Q: The target is bacterial UDP-N-acetylglucosamine 1-carboxyvinyltransferase.

Target sequence: MDLFEIQGGRRLRGEVAISGAKNAALPIMASCLLAEGPSRIRGIPDLADVNHLIGLLVELGMDIRREPDAMVLEVVDESNSHARYDLVRKMRASVCVLGPLLAKRGQARVAMPGGCAIGPRPIDIHLRGLEALGGQIGLSEGDVVARAKRLRGAEIFLGGAFGSSVTATANVMMAAVLAEGSTLIE

Starting minibinder: DDDDYALILRYRSGGREVVVKSPEEQADNLAVARMVRAALKAGEDPEEAIEELEELAEELEEMQ

Predicted starting complex, target first:
């Protein structure tokens, strides 16, 4: 049985260089929302989805620049945690900002591609995990609206009849990093 | 002691376990980014996730 256990709850600091981001580039870029100070990431491919996420992260208050072999990301303004439809509709991985925003800023509003459709969906796995950490999560006009004063570690099952979601696991892990205490993810 | 770490991650798969501890004064963004990458690897190949985290743990221990 595969299991992640995270003991978090401290603010993240320090400049970091990471190489070999490749297939994990989008969630790693989103994880930079958790940190204070610059993050340096190497190995990010030049793809349309990366460029779309840059646009979203800049709207969320990040300063992002490219160097010859690295991307440097730093949050410089935390006043806007609304991921607007115009930015989100271009890529589904935008949901990965939800966990970091909720954990770091205590609030997030993320537009949903496809609108108000309800049912067992990949996004439901993300929301279940964040609610388990203490997020107050609802849907409003096709947007996910989330708030939390303090996230707290919990025992969370993200599997199911339709399998697990690695992006939901990453999203919940990113939130758990700042949640008080220990989080167990199955 | 666990009180000296900003972040502790444990991953278990198939009877194997790896524990990563990130000191408060270290580059915690590295640990988070590596944990995210390991989580994605675990979805496809748990052994690759274990290898990623074992390397991270060794790197962090050498910084202590």
């Amino acid at each position: 049985m595969d299991l992640f256990e995270i003991q978090g709850g401290r603010r993240l600091r320090g400049e970091v260089a990471i190489s070999g981001a490749k297939n994990a580039a989008l969630p790693i870029m989103a994880s930079c929302l958790l940190a204070e100070g610059p993050s340096r990431i190497r190995g990010i491919p030049d793809l349309a989805d990366v460029n779309h996420l840059i646009g979203l992260l800049v709207e969320l208050g990040m300063d992002i620049r490219r160097e010859p072999d690295a991307m440097v990301l730093e949050v410089v303004d935390e006043s806007n945690s609304h991921a607007r439809y115009d930015l989100v509709r271009k890529m589904r991985a935008s949901v990965c900002v939800l966990g970091p925003l909720l954990a770091k800023r205590g609030q997030a509003r993320v537009a949903m591609p496809g609108g108000c459709a309800i049912g067992p969906r990949p996004i439901d796995i993300h929301l279940r995990g964040l609610e388990a950490l203490g997020g107050q999560i609802g849907l409003s006009e096709g947007d996910v609206v989330a708030r939390a004063k303090r996230l707290r570690g919990a025992e969370i099952f993200l599997g199911g009849a339709f399998g697990s979601s690695v992006t939901a696991t990453a999203n919940v892990m990113m939130a758990a990093v700042l949640a008080e205490g220990s989080t167990l993810i199955e | 002691d666990d009180d000296d770490y900003a972040l502790i991650l444990r991953y278990r798969s198939g009877g194997r376990e790896v524990v990563v501890k990130s000191p408060e004064e270290q580059a915690d963004n590295l640990a988070v980014a590596r944990m995210v990458r390991a989580a994605l690897k675990a979805g496809e190949d748990p052994e690759e996730a274990i290898e990623e985290l074992e390397e991270l743990a060794e790197e962090l221990e050498e910084m202590q």

A: All structures and binding effects discussed here are predicted, not measured.

Q: The binder's N29, in its first helix, hydrogen-bonds to target S39 and the G14 backbone and rests against V16. Should N29->P be considered a downgrade from the starting design?

A: Yes, a predicted downgrade. Proline touches target V16 and A35, and binder A27 gains a backbone hydrogen bond to target R13, but both asparagine bonds disappear, as do contacts with target L12 and I28. In this setting, the gains probably fail to cover the losses.

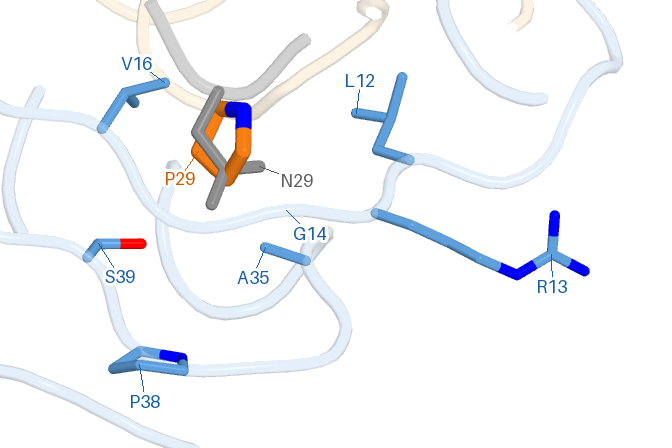
N29->P, with the old side chain gray, the new one orange, and target residues including G14, V16, A35 and S39 blue. Throughout, dashed lines are the polar contacts of just the one model drawn; the text counts only contacts that most of the models share.

Q: Binder R12, on the first strand, pairs with and leans on target L3, while binder V32 touches target L12 and V177. Is R12->N + N29->V + V32->I worth synthesizing for tighter binding?

A: No, it is predicted to bind worse. N12 keeps only the backbone pairing, V29 trades its hydrogen bonds for contact with target A35, and I32 adds target L34. The losses may outweigh the added packing, though no single mutation can be blamed.

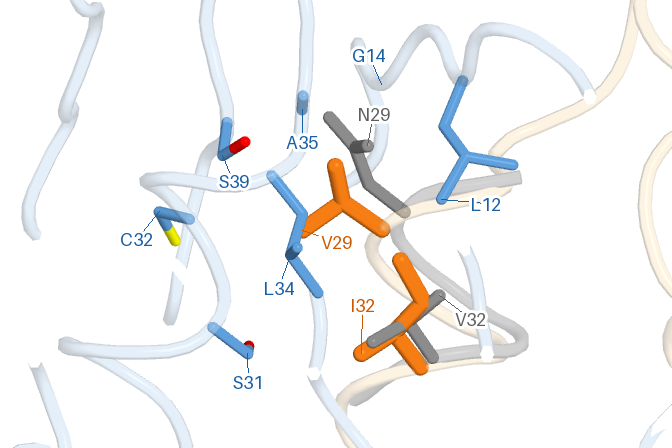
N29->V + V32->I near target L12, L34, A35 and S39.

Q: L40, in the binder's first helix, sits against target A24 and P27. Does L40->F reduce affinity?

A: No, predicted affinity stays about the same, so leucine remains. The ring also reaches target V166, while binder R37 loses its hydrogen bond to target G20. These changes may offset each other.

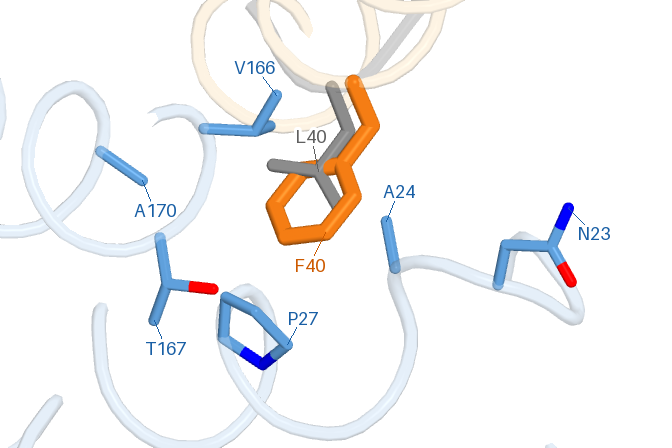
L40->F beside target A24, P27 and V166.

Q: Binder L7 touches target V177, and binder R37 lies against target I18 and A24 while hydrogen-bonding to the S19 and G20 backbones. Is L7->Y + R37->K + L40->I a better binder than the parent, still the starting design?

A: No, it is modelled as a poorer one. Y7 shifts to target L12, I40 swaps target P27 for V166, and K37 retains only target A24. Losing arginine's branched set of hydrogen-bond donors is a plausible cause, but this variant does not isolate it.

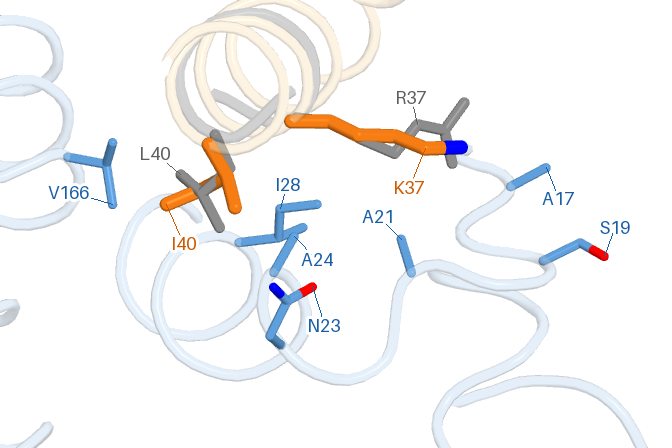
R37->K + L40->I near target S19, A24 and V166.

Q: L9, on the binder's first strand, rests on target I6. Is L9->Y an upgrade or a downgrade?

A: A large predicted downgrade. No reliable bound arrangement emerges, so there are no new contacts to describe. The larger, hydroxyl-tipped ring may not fit this nonpolar spot.

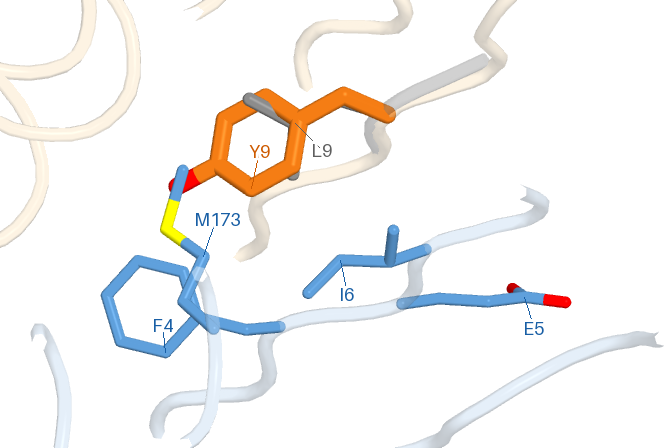
L9->Y with target F4, I6 and M173.

Q: Binder I8 pairs with target Q7. Around the start of the binder's first helix, D28 touches target L12 and L30 touches target V16. Should I count I8->V + D28->T + L30->G as a downgrade?

A: No, it is a predicted upgrade and becomes the parent. V8 keeps the same contacts, T28 and G30 only graze the target, and binder N29 gains target A35. Removing bulk and charge may help the helix settle, though the individual contributions are unresolved.

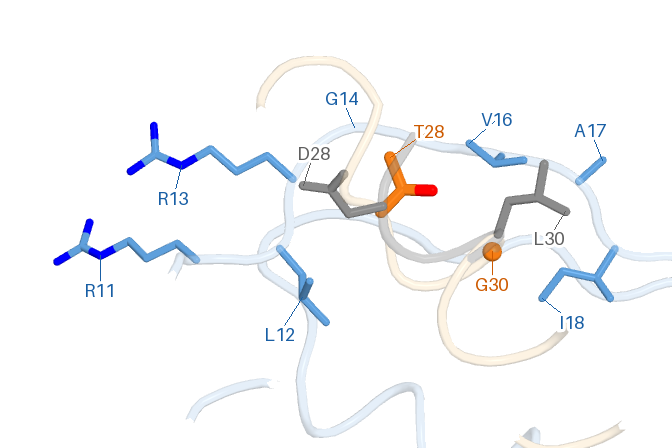
D28->T + L30->G near target L12, R13, V16 and I18.

Q: E62, in the binder's second helix, has no lasting target contact. Is E62->A worth making?

A: Probably not; computed binding looks unchanged, and the parent stays. Alanine makes no steady contact either, as suits a position away from the interface.

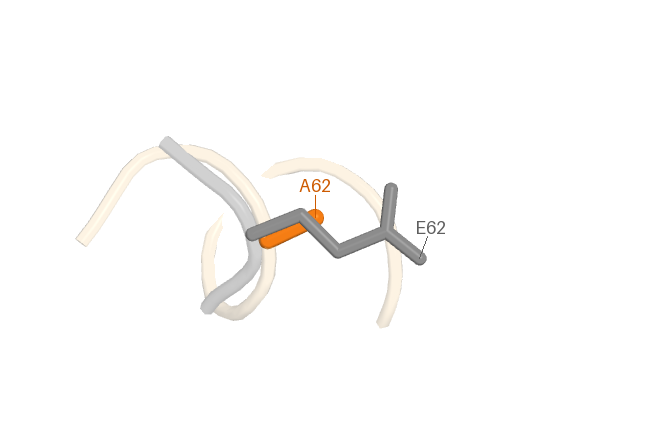
E62->A, with no target residue close enough to draw.

Q: V36, in the binder's first helix, nestles against target P27 and M174. Does V36->I weaken binding?

A: No, predicted affinity is much the same, and valine is kept. Isoleucine has the same partners, while binder R37 loses target I28 and binder L40 loses target P27. The extra carbon seems tolerated without adding anything useful.

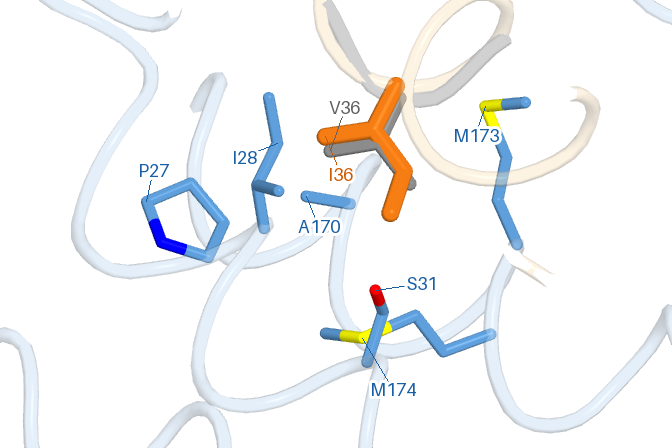
V36->I among target P27, I28 and M174.

Q: S22, on the binder's second strand, makes no consistent contact with the target. Is the S22->A variant a better binder than the parent?

A: Yes, it is predicted to be better and is carried forward. A22 still has no steady partner, but binder N29 gains hydrogen bonds to target S31 and the R13 backbone, plus contact with C32. The effect is presumably indirect, perhaps through how the binder's fold positions its helix.

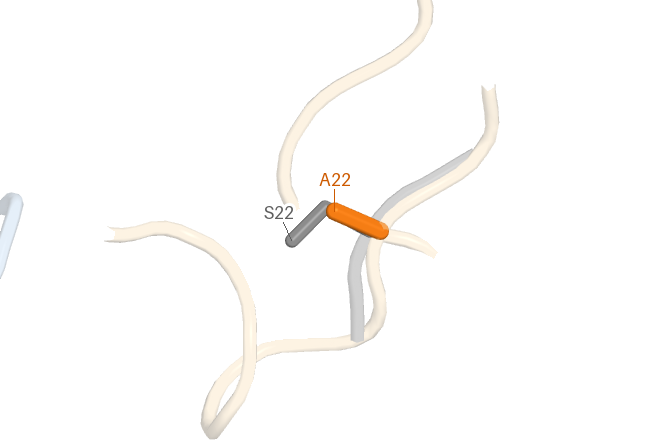
S22->A, with no target residue near enough to show.

Q: Binder N29 now hydrogen-bonds to target R13, S31 and S39 and touches C32 and A35. On this parent, is N29->P an upgrade or a downgrade?

A: A predicted upgrade, giving a new parent. Proline fits against target L12, G14, E15, L34 and A35, and binder G30 gains a backbone hydrogen bond to target E15. The same mutation hurts the starting design, so the intervening changes, perhaps the neighbouring T28 and G30, apparently let the rigid ring sit where it repays the lost bonds.

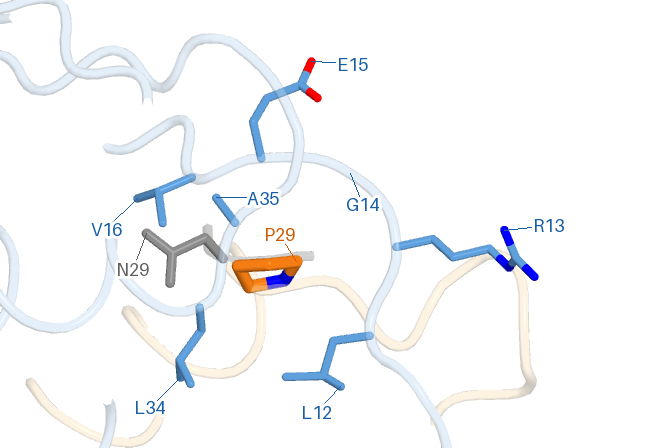
N29->P among target L12, G14, E15, L34 and A35.

Q: Binder E24 and M35 only brush target R13 and M173, respectively, and binder G30 has that backbone bond. Would E24->D + G30->H + M35->W be a step down?

A: Yes, a large one in the predictions. D24 forms a salt bridge with target R10, H30 engages target V16 and A17, and W35 spreads over target F4, E5, I6 and M173. However, the bond to target E15 goes, and binder L7, L9 and P29 lose target V177, F4 and L34, respectively. The added bulk may displace more useful contacts than it creates.

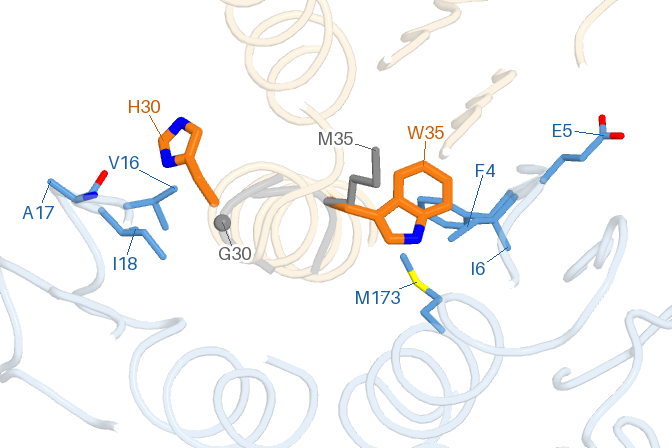
G30->H + M35->W near target F4, I6, V16, A17 and M173.

Q: The binder's loop residue G14 just grazes target D2. Is G14->K worth synthesizing?

A: Probably not; expected binding is unchanged, so glycine stays. Lysine forms no lasting contact despite the nearby acid, possibly because it remains in solvent.

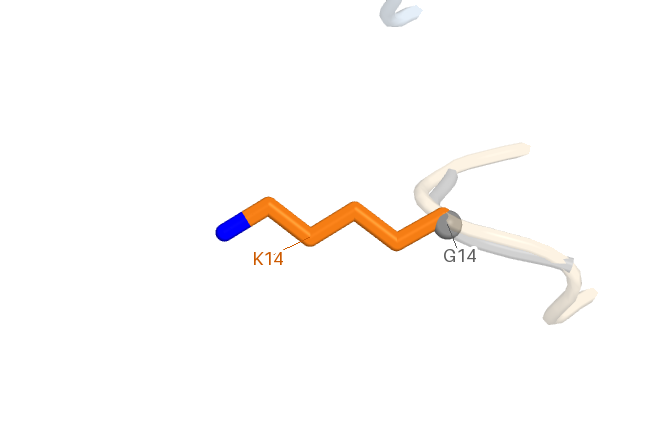
Binder G14->K, with no target residue within drawing range.

Q: A39, in the binder's first helix, tucks against target F4 and M173. Does A39->Y reduce affinity?

A: Yes, predicted affinity falls sharply. Tyrosine keeps both partners and hydrogen-bonds to target T169, but binder P29 loses target L12, G14 and L34. A large ring here probably levers the start of the helix out of position.

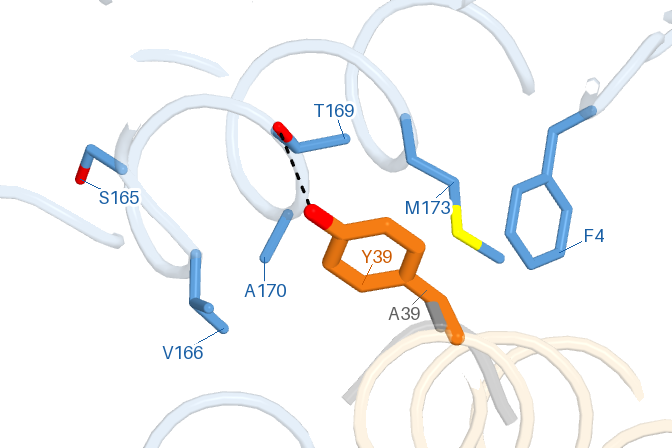
A39->Y beside target F4, T169 and M173.

Q: Binder A6 touches target R10, binder G30 bonds to target E15, and binder R34 rests on target I18. Does A6->W + G30->K + R34->M bind better than the parent?

A: No, it is modelled as far poorer. W6 still touches target R10, K30 exchanges its backbone bond for contact with target V16 and I18, and M34 has no steady partner. Binder P29 again loses much of its packing. Both variants replacing G30 fare badly, which suggests glycine matters, although each carries other mutations.

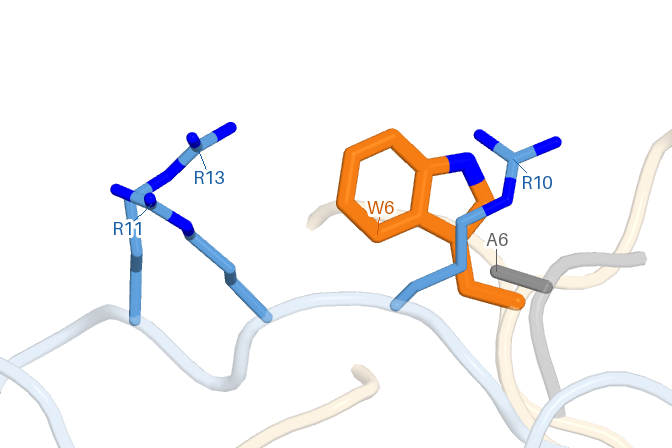
A6->W near target R10, R11 and R13.

Q: With binder A6 lying against target R10 in the parent, is A6->G an upgrade or a downgrade?

A: Neither; it is a predicted sideways move, and alanine stays. Glycine only skims target Q7 and R10, while binder L40 picks up target V166. The methyl group apparently contributes little.

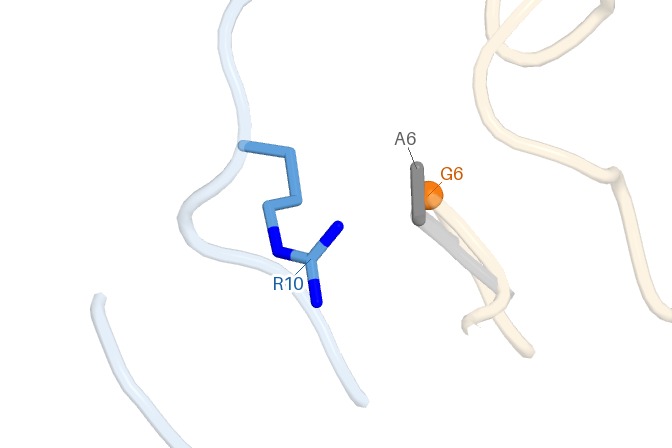
A6->G beside target R10.

Q: Which design is best overall?

A: The one carrying I8->V + S22->A + D28->T + N29->P + L30->G. It is predicted to bind far better than the start, with a confidently modelled interface.

Final sequence: DDDDYALVLRYRSGGREVVVKAPEEQATPGAVARMVRAALKAGEDPEEAIEELEELAEELEEMQ

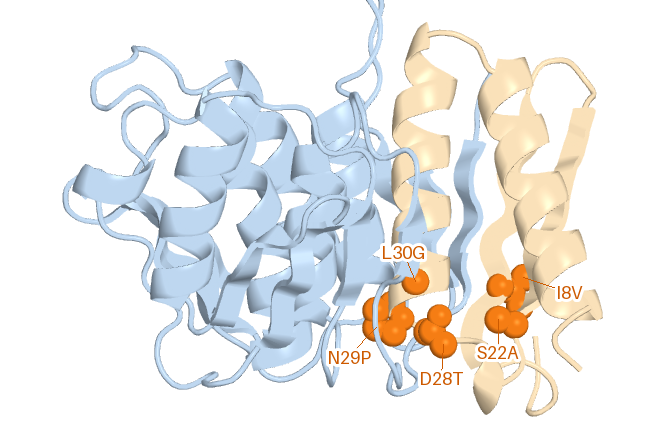
The final complex, with the target pale blue, the binder pale orange, and side chains that differ from the start as orange spheres.

Q: What does this target want from a binder?

A: The predictions favor a paired strand and a closely seated helix. On the strand, binder V8, R10 and R12 form backbone hydrogen bonds with target Q7, E5 and L3, and the positive charge of binder R10 meets target E5. Binder L7 and L9 supply aliphatic packing against target V177, F4, I6 and M173.

On the helix, they favor binder P29 followed by G30, in a design that already has V8, A22 and T28. Compact nonpolar side chains suit binder V32, A33, V36 and A39, while binder R37 reaches the backbone of target S19 and G20. Binder positions 36 and 40 tolerate somewhat larger nonpolar residues without predicted gain.

They disfavor tyrosine at binder position 9 or 39 and, less certainly, replacing G30 or R37. Extra contacts from bulky side chains are best avoided when they come at the cost of the strand's packing or the fit around binder P29.